Designing a nanobody against the resolvase RecU

RecU is a bacterial enzyme that cuts Holliday junctions, the four-way DNA structures formed during recombination. Our target comes from Eubacteriales, and the site is a largely helical surface with adjoining loops, mixing charged and hydrophobic side chains.

The target sequence: MSNKSTGTAFEREFSQMLSDNGFWAHCLSDNRNGQPFDVIAARNGATYVFDCKDCQGDAFLLSRIEENQHNAMTLWSMTGNKQGLFVVRIQETVIIVPHRMLTIMKENGSKQVRYKELLRCGRTFNQWMEHQNKLDKQVTQCR

The starting binder, a 112-residue nanobody: EVQLVESGGGLVQAGGSLRLSCVASGIDVEDYLLAWYRQPPGNERDWVATIHLDYTAYADSVKGRFTVSRDNAKNTLYLQMNSLEPEDTATYYCWDDEPRIWGQGTLVTVSS

Predicted complex (target, then binder):
């Protein structure tokens, strides 16, 4: 199968990872003209949108953030929702990076973000889940 | 509820230094994308600096003069401002990207 099938496989895999951790998650895979997001998910009163990028090498090229994806994430953030997230699989690690962080890096002249820098500006999936679970504990402690 | 409270603004001579503080409650500063913005009199808010996890970034106009940092034990974000110029005169705001909220601001006036 084509590289398109590989990208679709990662989107489904990520959606399943979220579902296994108590999220309602839905993969938006059927738009022939492109789609603004790959996965939408919700848990604990918050809704998240994700764009998935599967990388072969040591660097995520910022040119892979397409104009329609950038515009969709920008609009999403203006509606009072949590910021859109990019899910980068690189060096067999899934790293979640806020759209705003990538925009700042691109505006500061970066053309790519290497694996080690992604670890500094994003969260691995486990770190991201630990953060989500911390938010749940804070809500529980306030009741 | 998340709250951000800035302090440390004031009047300072050109060439001087000042450190701004932003005390957060309702979030841990080490976990969130935080930023400093400034609004010069009669102008829009301009981005100054960002800190997220182990990453920092600065506007070109402040690189080498300003340093963003945080103290996780005090849950406080800092902006160390050195070599201040009259053009740095502004109300400085702390901003949390998630949730998207602003502090009340602290006024910095740099006199010549």

Residues are numbered sequentially along each chain, without an antibody numbering scheme. All structures and outcomes here are computed predictions, not measurements. Each step changes the working design, meaning the best binder so far.

Binder Asp97, in the CDR3 loop, hydrogen-bonds to target Gln83 and rests against target Arg100. Does Asp97→Gln retain less predicted affinity than the starting design? No, it retains about the same, so Asp stays. Glutamine lies against both partners without the hydrogen bond, suggesting that this bond matters little.

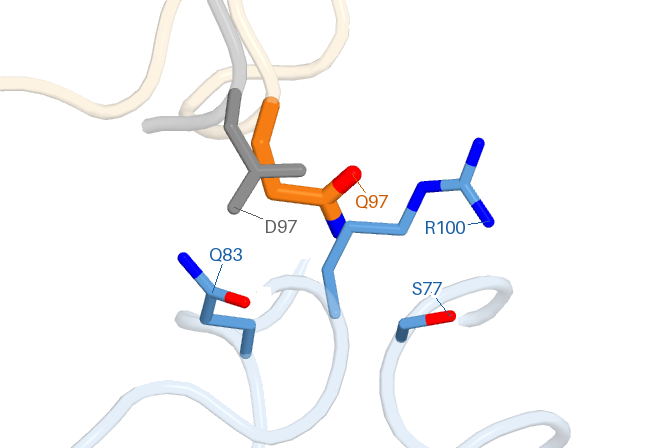
Asp97→Gln near target Ser77, Gln83 and Arg100, with the old side chain gray, the new one orange and target residues blue. Each close-up shows one of several predicted models, with close polar atoms joined by dashes; only those that persist from model to model count as bonds in the text.

Next door, binder Glu98 leans on target Lys82. Would you expect Glu98→Asp to help the binder engage? Yes, it is predicted to help, and it joins the working design. Aspartate still touches Lys82, and binder Asp97 now packs against target Gln83. The shorter acid may let the loop settle more snugly.

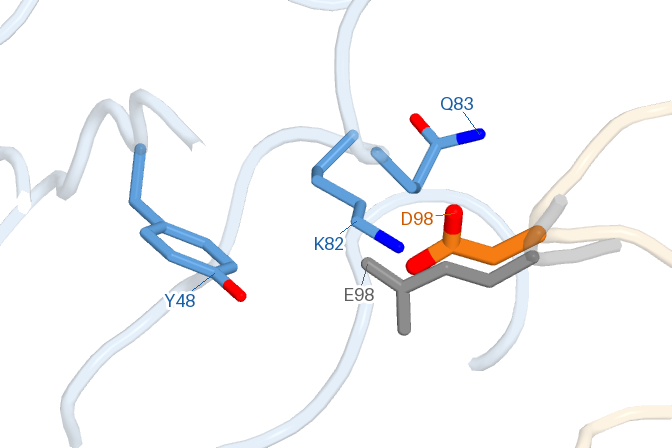
Glu98→Asp with target Tyr48, Lys82 and Gln83.

In CDR1, binder Glu30 and Asp31 form salt bridges with target Lys134, and Asp31 also engages target Arg123 and His131. Binder Asp98 touches target Lys82. Say we introduce Glu30→Tyr/Asp31→Ser/Asp98→Leu: gain, loss or no real change? A large predicted loss, so all three acids stay. Tyrosine finds no stable partner, serine keeps only a backbone hydrogen bond to Arg123, and leucine still touches Lys82. Removing negative charge from beside a basic surface is a plausible cause, though no single change can be blamed.

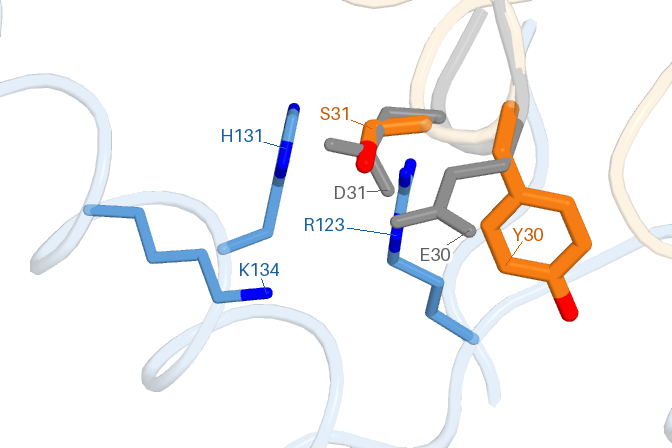
Asp31→Ser and Glu30→Tyr with target Arg123, His131 and Lys134.

In CDR2, binder Leu53 covers target Gly122 and Arg123, while Asp54 hydrogen-bonds to target Arg120. Binder Asp97 touches target Gln83 and pairs with target Arg100. Is Leu53→Ala/Asp54→Gly/Asp97→Ala a gain, a loss or neutral? A large loss in modelled binding, and it is dropped. Ala53 and Gly54 only graze Arg120, Ala97 touches Arg100 without a salt bridge, and two CDR1 salt bridges disappear. Together, the small residues probably give up too much contact.

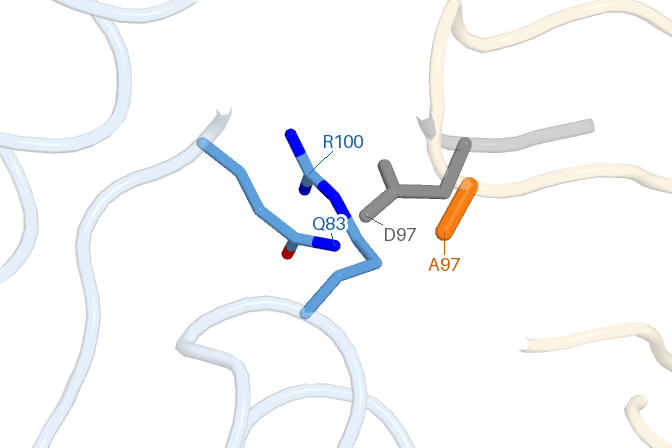
Asp97→Ala with target Gln83 and Arg100.

Binder Asp28, in CDR1, also forms a salt bridge with target Lys134. Does Asp28→Trp leave less predicted affinity than the working design has? Yes, far less, so Asp remains. Tryptophan lies against the lysine but cannot balance its charge, and bulk appears to be a poor substitute for that pairing.

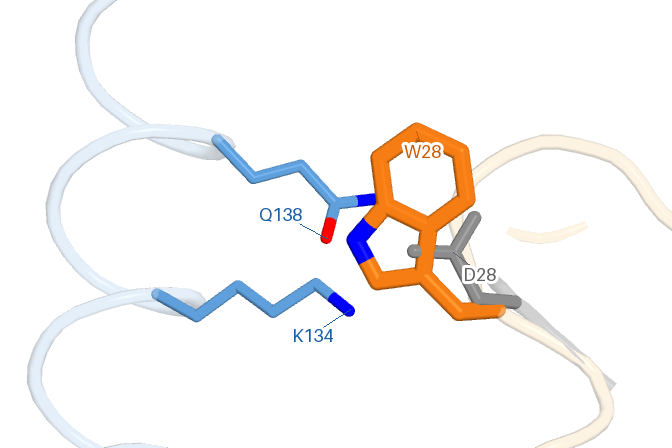
Asp28→Trp with target Lys134 and Gln138.

Binder Ala57, in CDR2, just brushes target Asn108. Should Ala57→Leu help the binder engage? Yes, the prediction improves, and the change is kept. Leucine reaches target Ile104 and Met105, while binder Tyr55 gains a hydrogen bond to target Glu117. The larger side chain likely buries hydrophobic helix surface that alanine cannot reach.

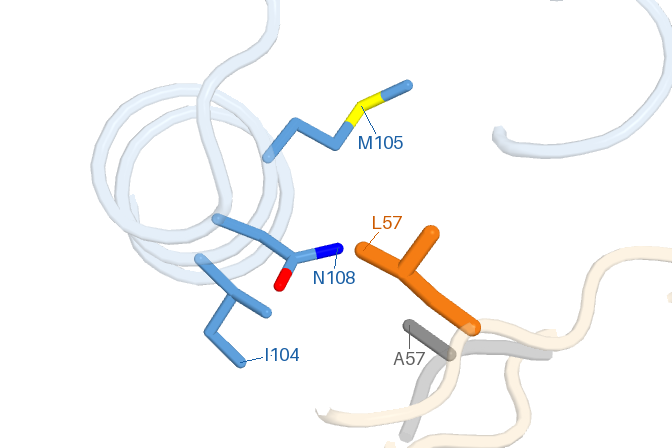
Ala57→Leu with target Ile104, Met105 and Asn108.

Binder Tyr32 touches target His131, and Asp54 holds target Arg120. Binder Tyr55 lies among target Met101, Met105, Glu117, Arg120 and Cys121, hydrogen-bonding to Glu117. Suppose we make Tyr32→Trp/Asp54→Glu/Tyr55→Met: does binding rise, fall or hold? It is predicted to rise, and all three enter the working design. Tryptophan adds target Lys82 and Leu135 to its contacts, glutamate preserves the bonds to Arg120, and methionine keeps tyrosine's neighbors without the hydrogen bond. Broader packing may explain the gain, but the credit belongs to the set.

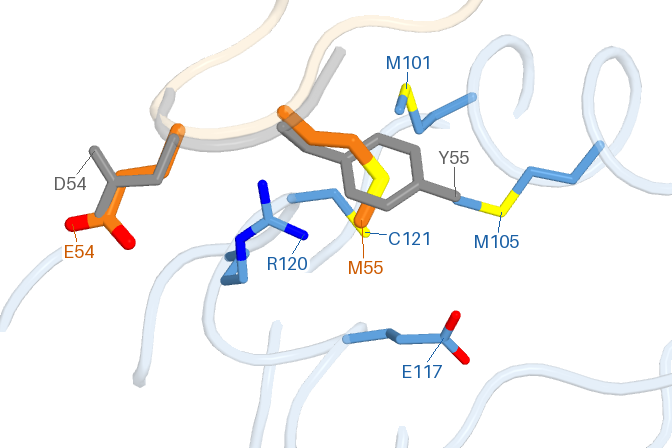
Tyr55→Met and Asp54→Glu with target Met101, Met105, Glu117, Arg120 and Cys121.

Binder Tyr58 makes a backbone hydrogen bond to target Asn108. Would you call Tyr58→Phe a gain, a loss or neutral? Neutral in the prediction, so Tyr stays. Phenylalanine hardly meets Asn108, which suggests that neither that bond nor the tyrosine hydroxyl contributes much.

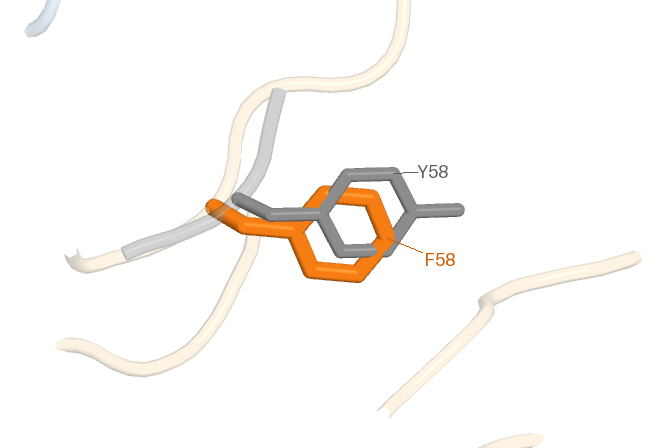
Tyr58→Phe, with no target residue close enough to be drawn.

Back in CDR1, binder Glu30 pairs with target Lys134. Does Glu30→Asp lower the predicted affinity? No, it is about the same, and the working design keeps Glu. The shorter acid makes no lasting target contact. This salt bridge seems dispensable, perhaps because binder Asp28 and Asp31 already attend to the lysine.

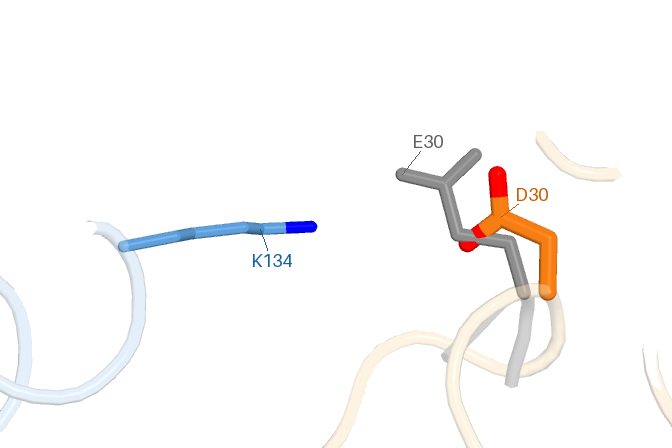
Glu30→Asp with target Lys134.

Binder Asp31 pairs with target Lys134, touches target His131 and bonds through its backbone to target Arg123. Would you expect Asp31→Ile to aid engagement? No, it should hinder it badly, and it is set aside. Isoleucine keeps the backbone bond and the histidine contact but loses the salt bridge, and binder Trp32 and Pro99 lose contacts too. The charge probably matters here, consistent with the earlier variant containing Ser31.

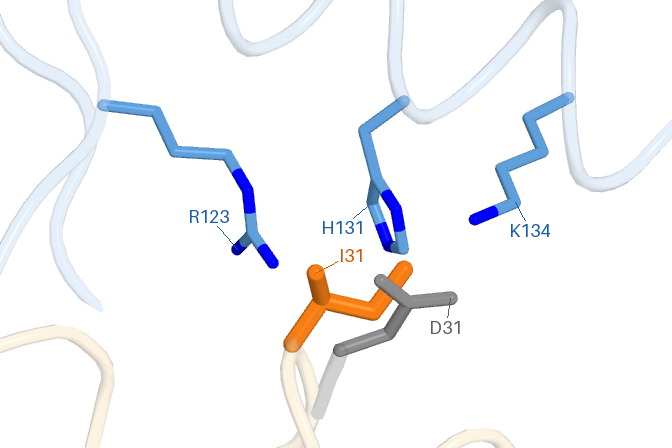
Asp31→Ile with target Arg123, His131 and Lys134.

Binder Glu54 rests on target Arg120 and hydrogen-bonds to its backbone. Say we reverse the charge with Glu54→Arg: gain, loss or no real change? No real change is predicted, so Glu stays. Arginine retains those contacts and adds a bond to the backbone of target Leu119. A grip that relies on backbone atoms would explain why either charge is tolerated.

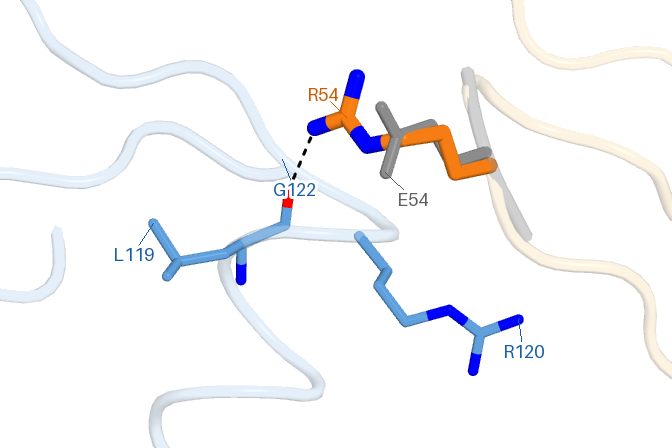
Glu54→Arg with target Leu119, Arg120 and Gly122.

The binder has its own Arg100, in CDR3, lying against target Met78. Is Arg100→Ser a gain, a loss or neutral? Computed binding is essentially unchanged, and Arg is retained. Serine only skims target Gln83, while binder Asp98 gains a salt bridge to target Lys82 and a few other contacts slip. These shifts may roughly cancel.

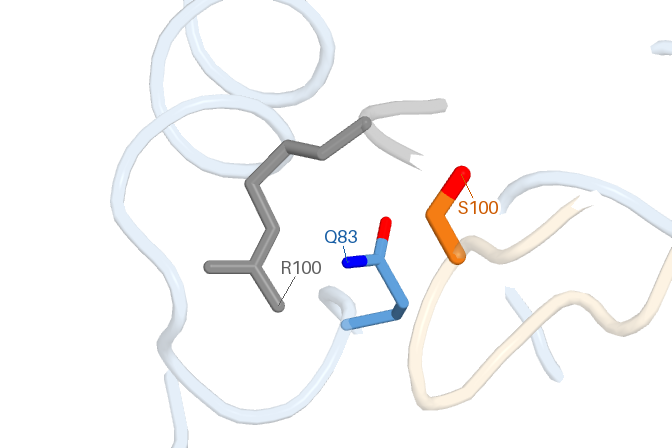
Binder Arg100→Ser near target Gln83, with the old binder laid onto the new pose.

Binder Leu53 sits against target Gly122 and Arg123. Does Leu53→Asn retain less predicted affinity than the working design? Yes, much less, so Leu stays. Asparagine touches target Arg120 and hydrogen-bonds to the Gly122 backbone, but leaves Arg123, and binder Asp97 loses its salt bridge to target Arg100. A new polar bond apparently cannot replace leucine's fit against this loop.

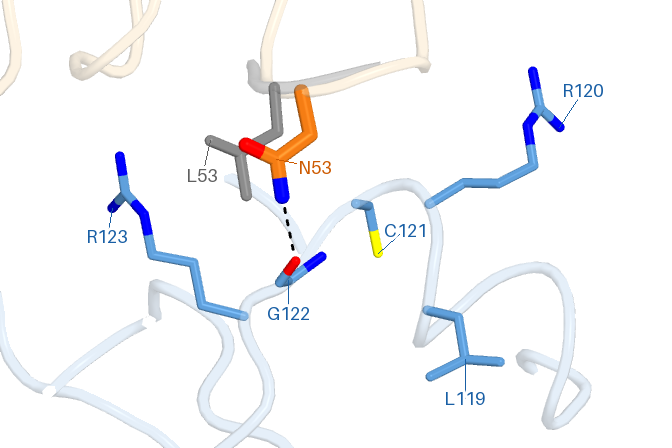
Leu53→Asn with target Leu119, Arg120, Cys121, Gly122 and Arg123.

Binder Leu33, in CDR1, nestles against target Pro98, Arg100 and Met101. Might Leu33→Gly help the binder engage? No, it is predicted to hurt greatly and is not kept. Glycine has no stable target contact, and the binder shifts position, gaining some contacts and losing others. Leucine likely serves as a hydrophobic anchor that sets the pose.

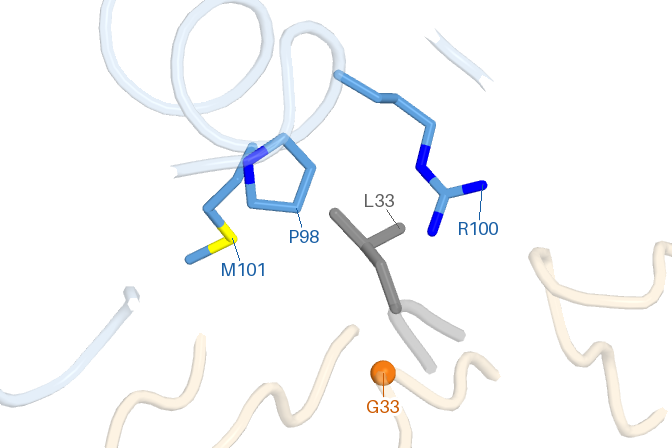
Leu33→Gly with target Pro98, Arg100 and Met101.

Return to binder Leu53, on target Gly122 and Arg123. If we make Leu53→Val, does binding rise, fall or hold? It falls sharply in the prediction, so Leu remains. Valine touches the whole target stretch from Arg120 to Arg123, although binder Leu57 trades target Met105 for Ile104 and binder Tyr58 loses its bond to target Asn108. The local contacts do not explain the loss, but leucine's shape may matter as well as its hydrophobicity.

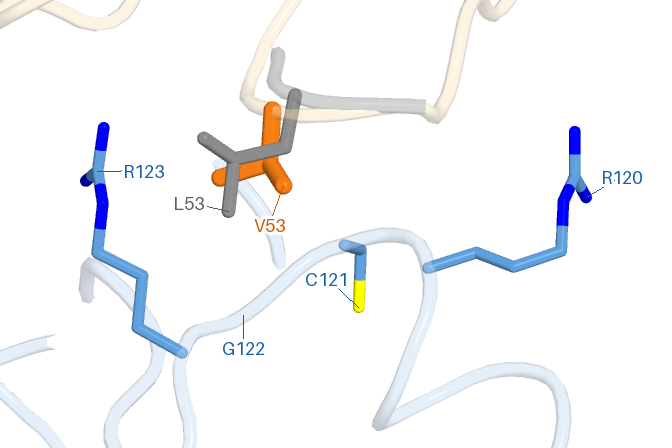
Leu53→Val with target Arg120, Cys121, Gly122 and Arg123.

Binder Met55 fits among target Met101, Met105, Glu117, Arg120 and Cys121. Would you label Met55→Gln a gain, a loss or neutral? A large predicted loss, and Met stays. Glutamine still touches both methionines and the cysteine, and hydrogen-bonds to Glu117 and Arg120. Those bonds probably fail to repay the cost of burying an amide among nonpolar neighbors, which suit methionine or a tyrosine ring better.

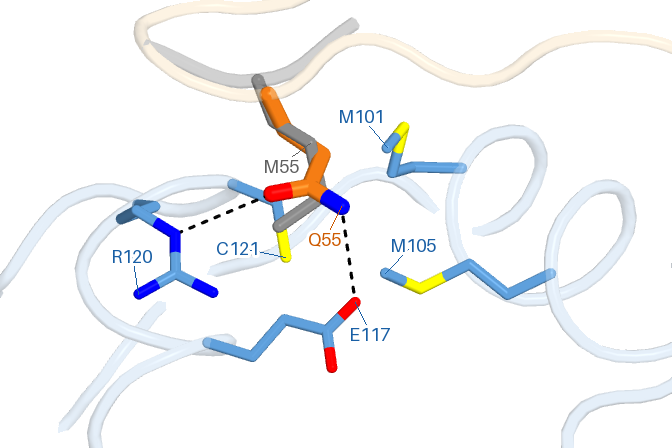
Met55→Gln with target Met101, Met105, Glu117, Arg120 and Cys121.

Binder Leu53 still lies over target Gly122 and Arg123. Does Leu53→Gln leave less predicted affinity? Yes, far less, and it is dropped. The variant cannot be placed reliably on the target, so its contacts are unknown. The result is consistent with a preference for leucine's shape and nonpolar character.

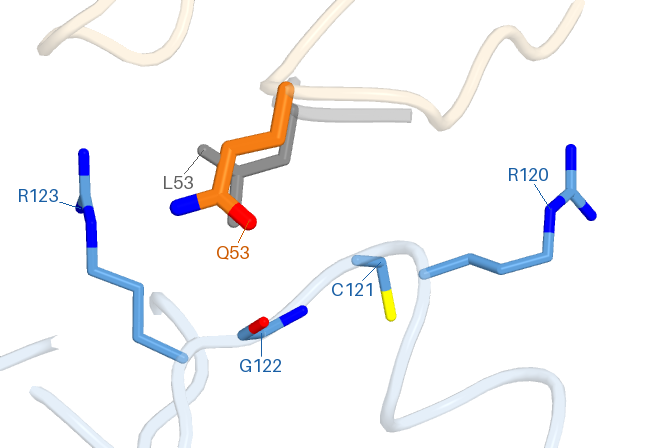
Leu53→Gln near target Arg120, Cys121, Gly122 and Arg123, with the variant laid onto the earlier design's pose.

The best design overall carries Tyr32→Trp/Asp54→Glu/Tyr55→Met/Ala57→Leu/Glu98→Asp. It is predicted to bind far better than the start, and its interface is modelled with confidence.

Its sequence: EVQLVESGGGLVQAGGSLRLSCVASGIDVEDWLLAWYRQPPGNERDWVATIHLEMTLYADSVKGRFTVSRDNAKNTLYLQMNSLEPEDTATYYCWDDDPRIWGQGTLVTVSS

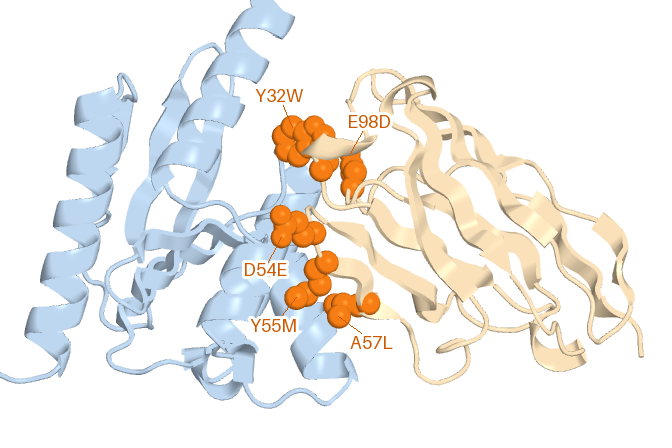
The whole final complex, with the target pale blue, the binder pale orange and side chains that differ from the start as orange spheres.

What does RecU want from a binder? The predictions favor hydrophobic side chains against the target surface around Pro98, Met101 and Met105, supplied by binder Leu33, Met55 and Leu57. They favor leucine specifically at binder position 53, over target Gly122 and Arg123, and acids at binder positions 28 and 31, facing target Lys134. Aspartate is preferred to glutamate at binder position 98, and Trp32 belongs to a favorable combination, though it is never tested alone.

Binder positions 30, 54, 58, 97 and 100 each tolerate the single substitution tried. The predictions argue against replacing Asp28 or Asp31 with hydrophobic residues, stripping away the Leu33 side chain, shortening Leu53, or putting polar amides at positions 53 and 55, even when they bring new hydrogen bonds.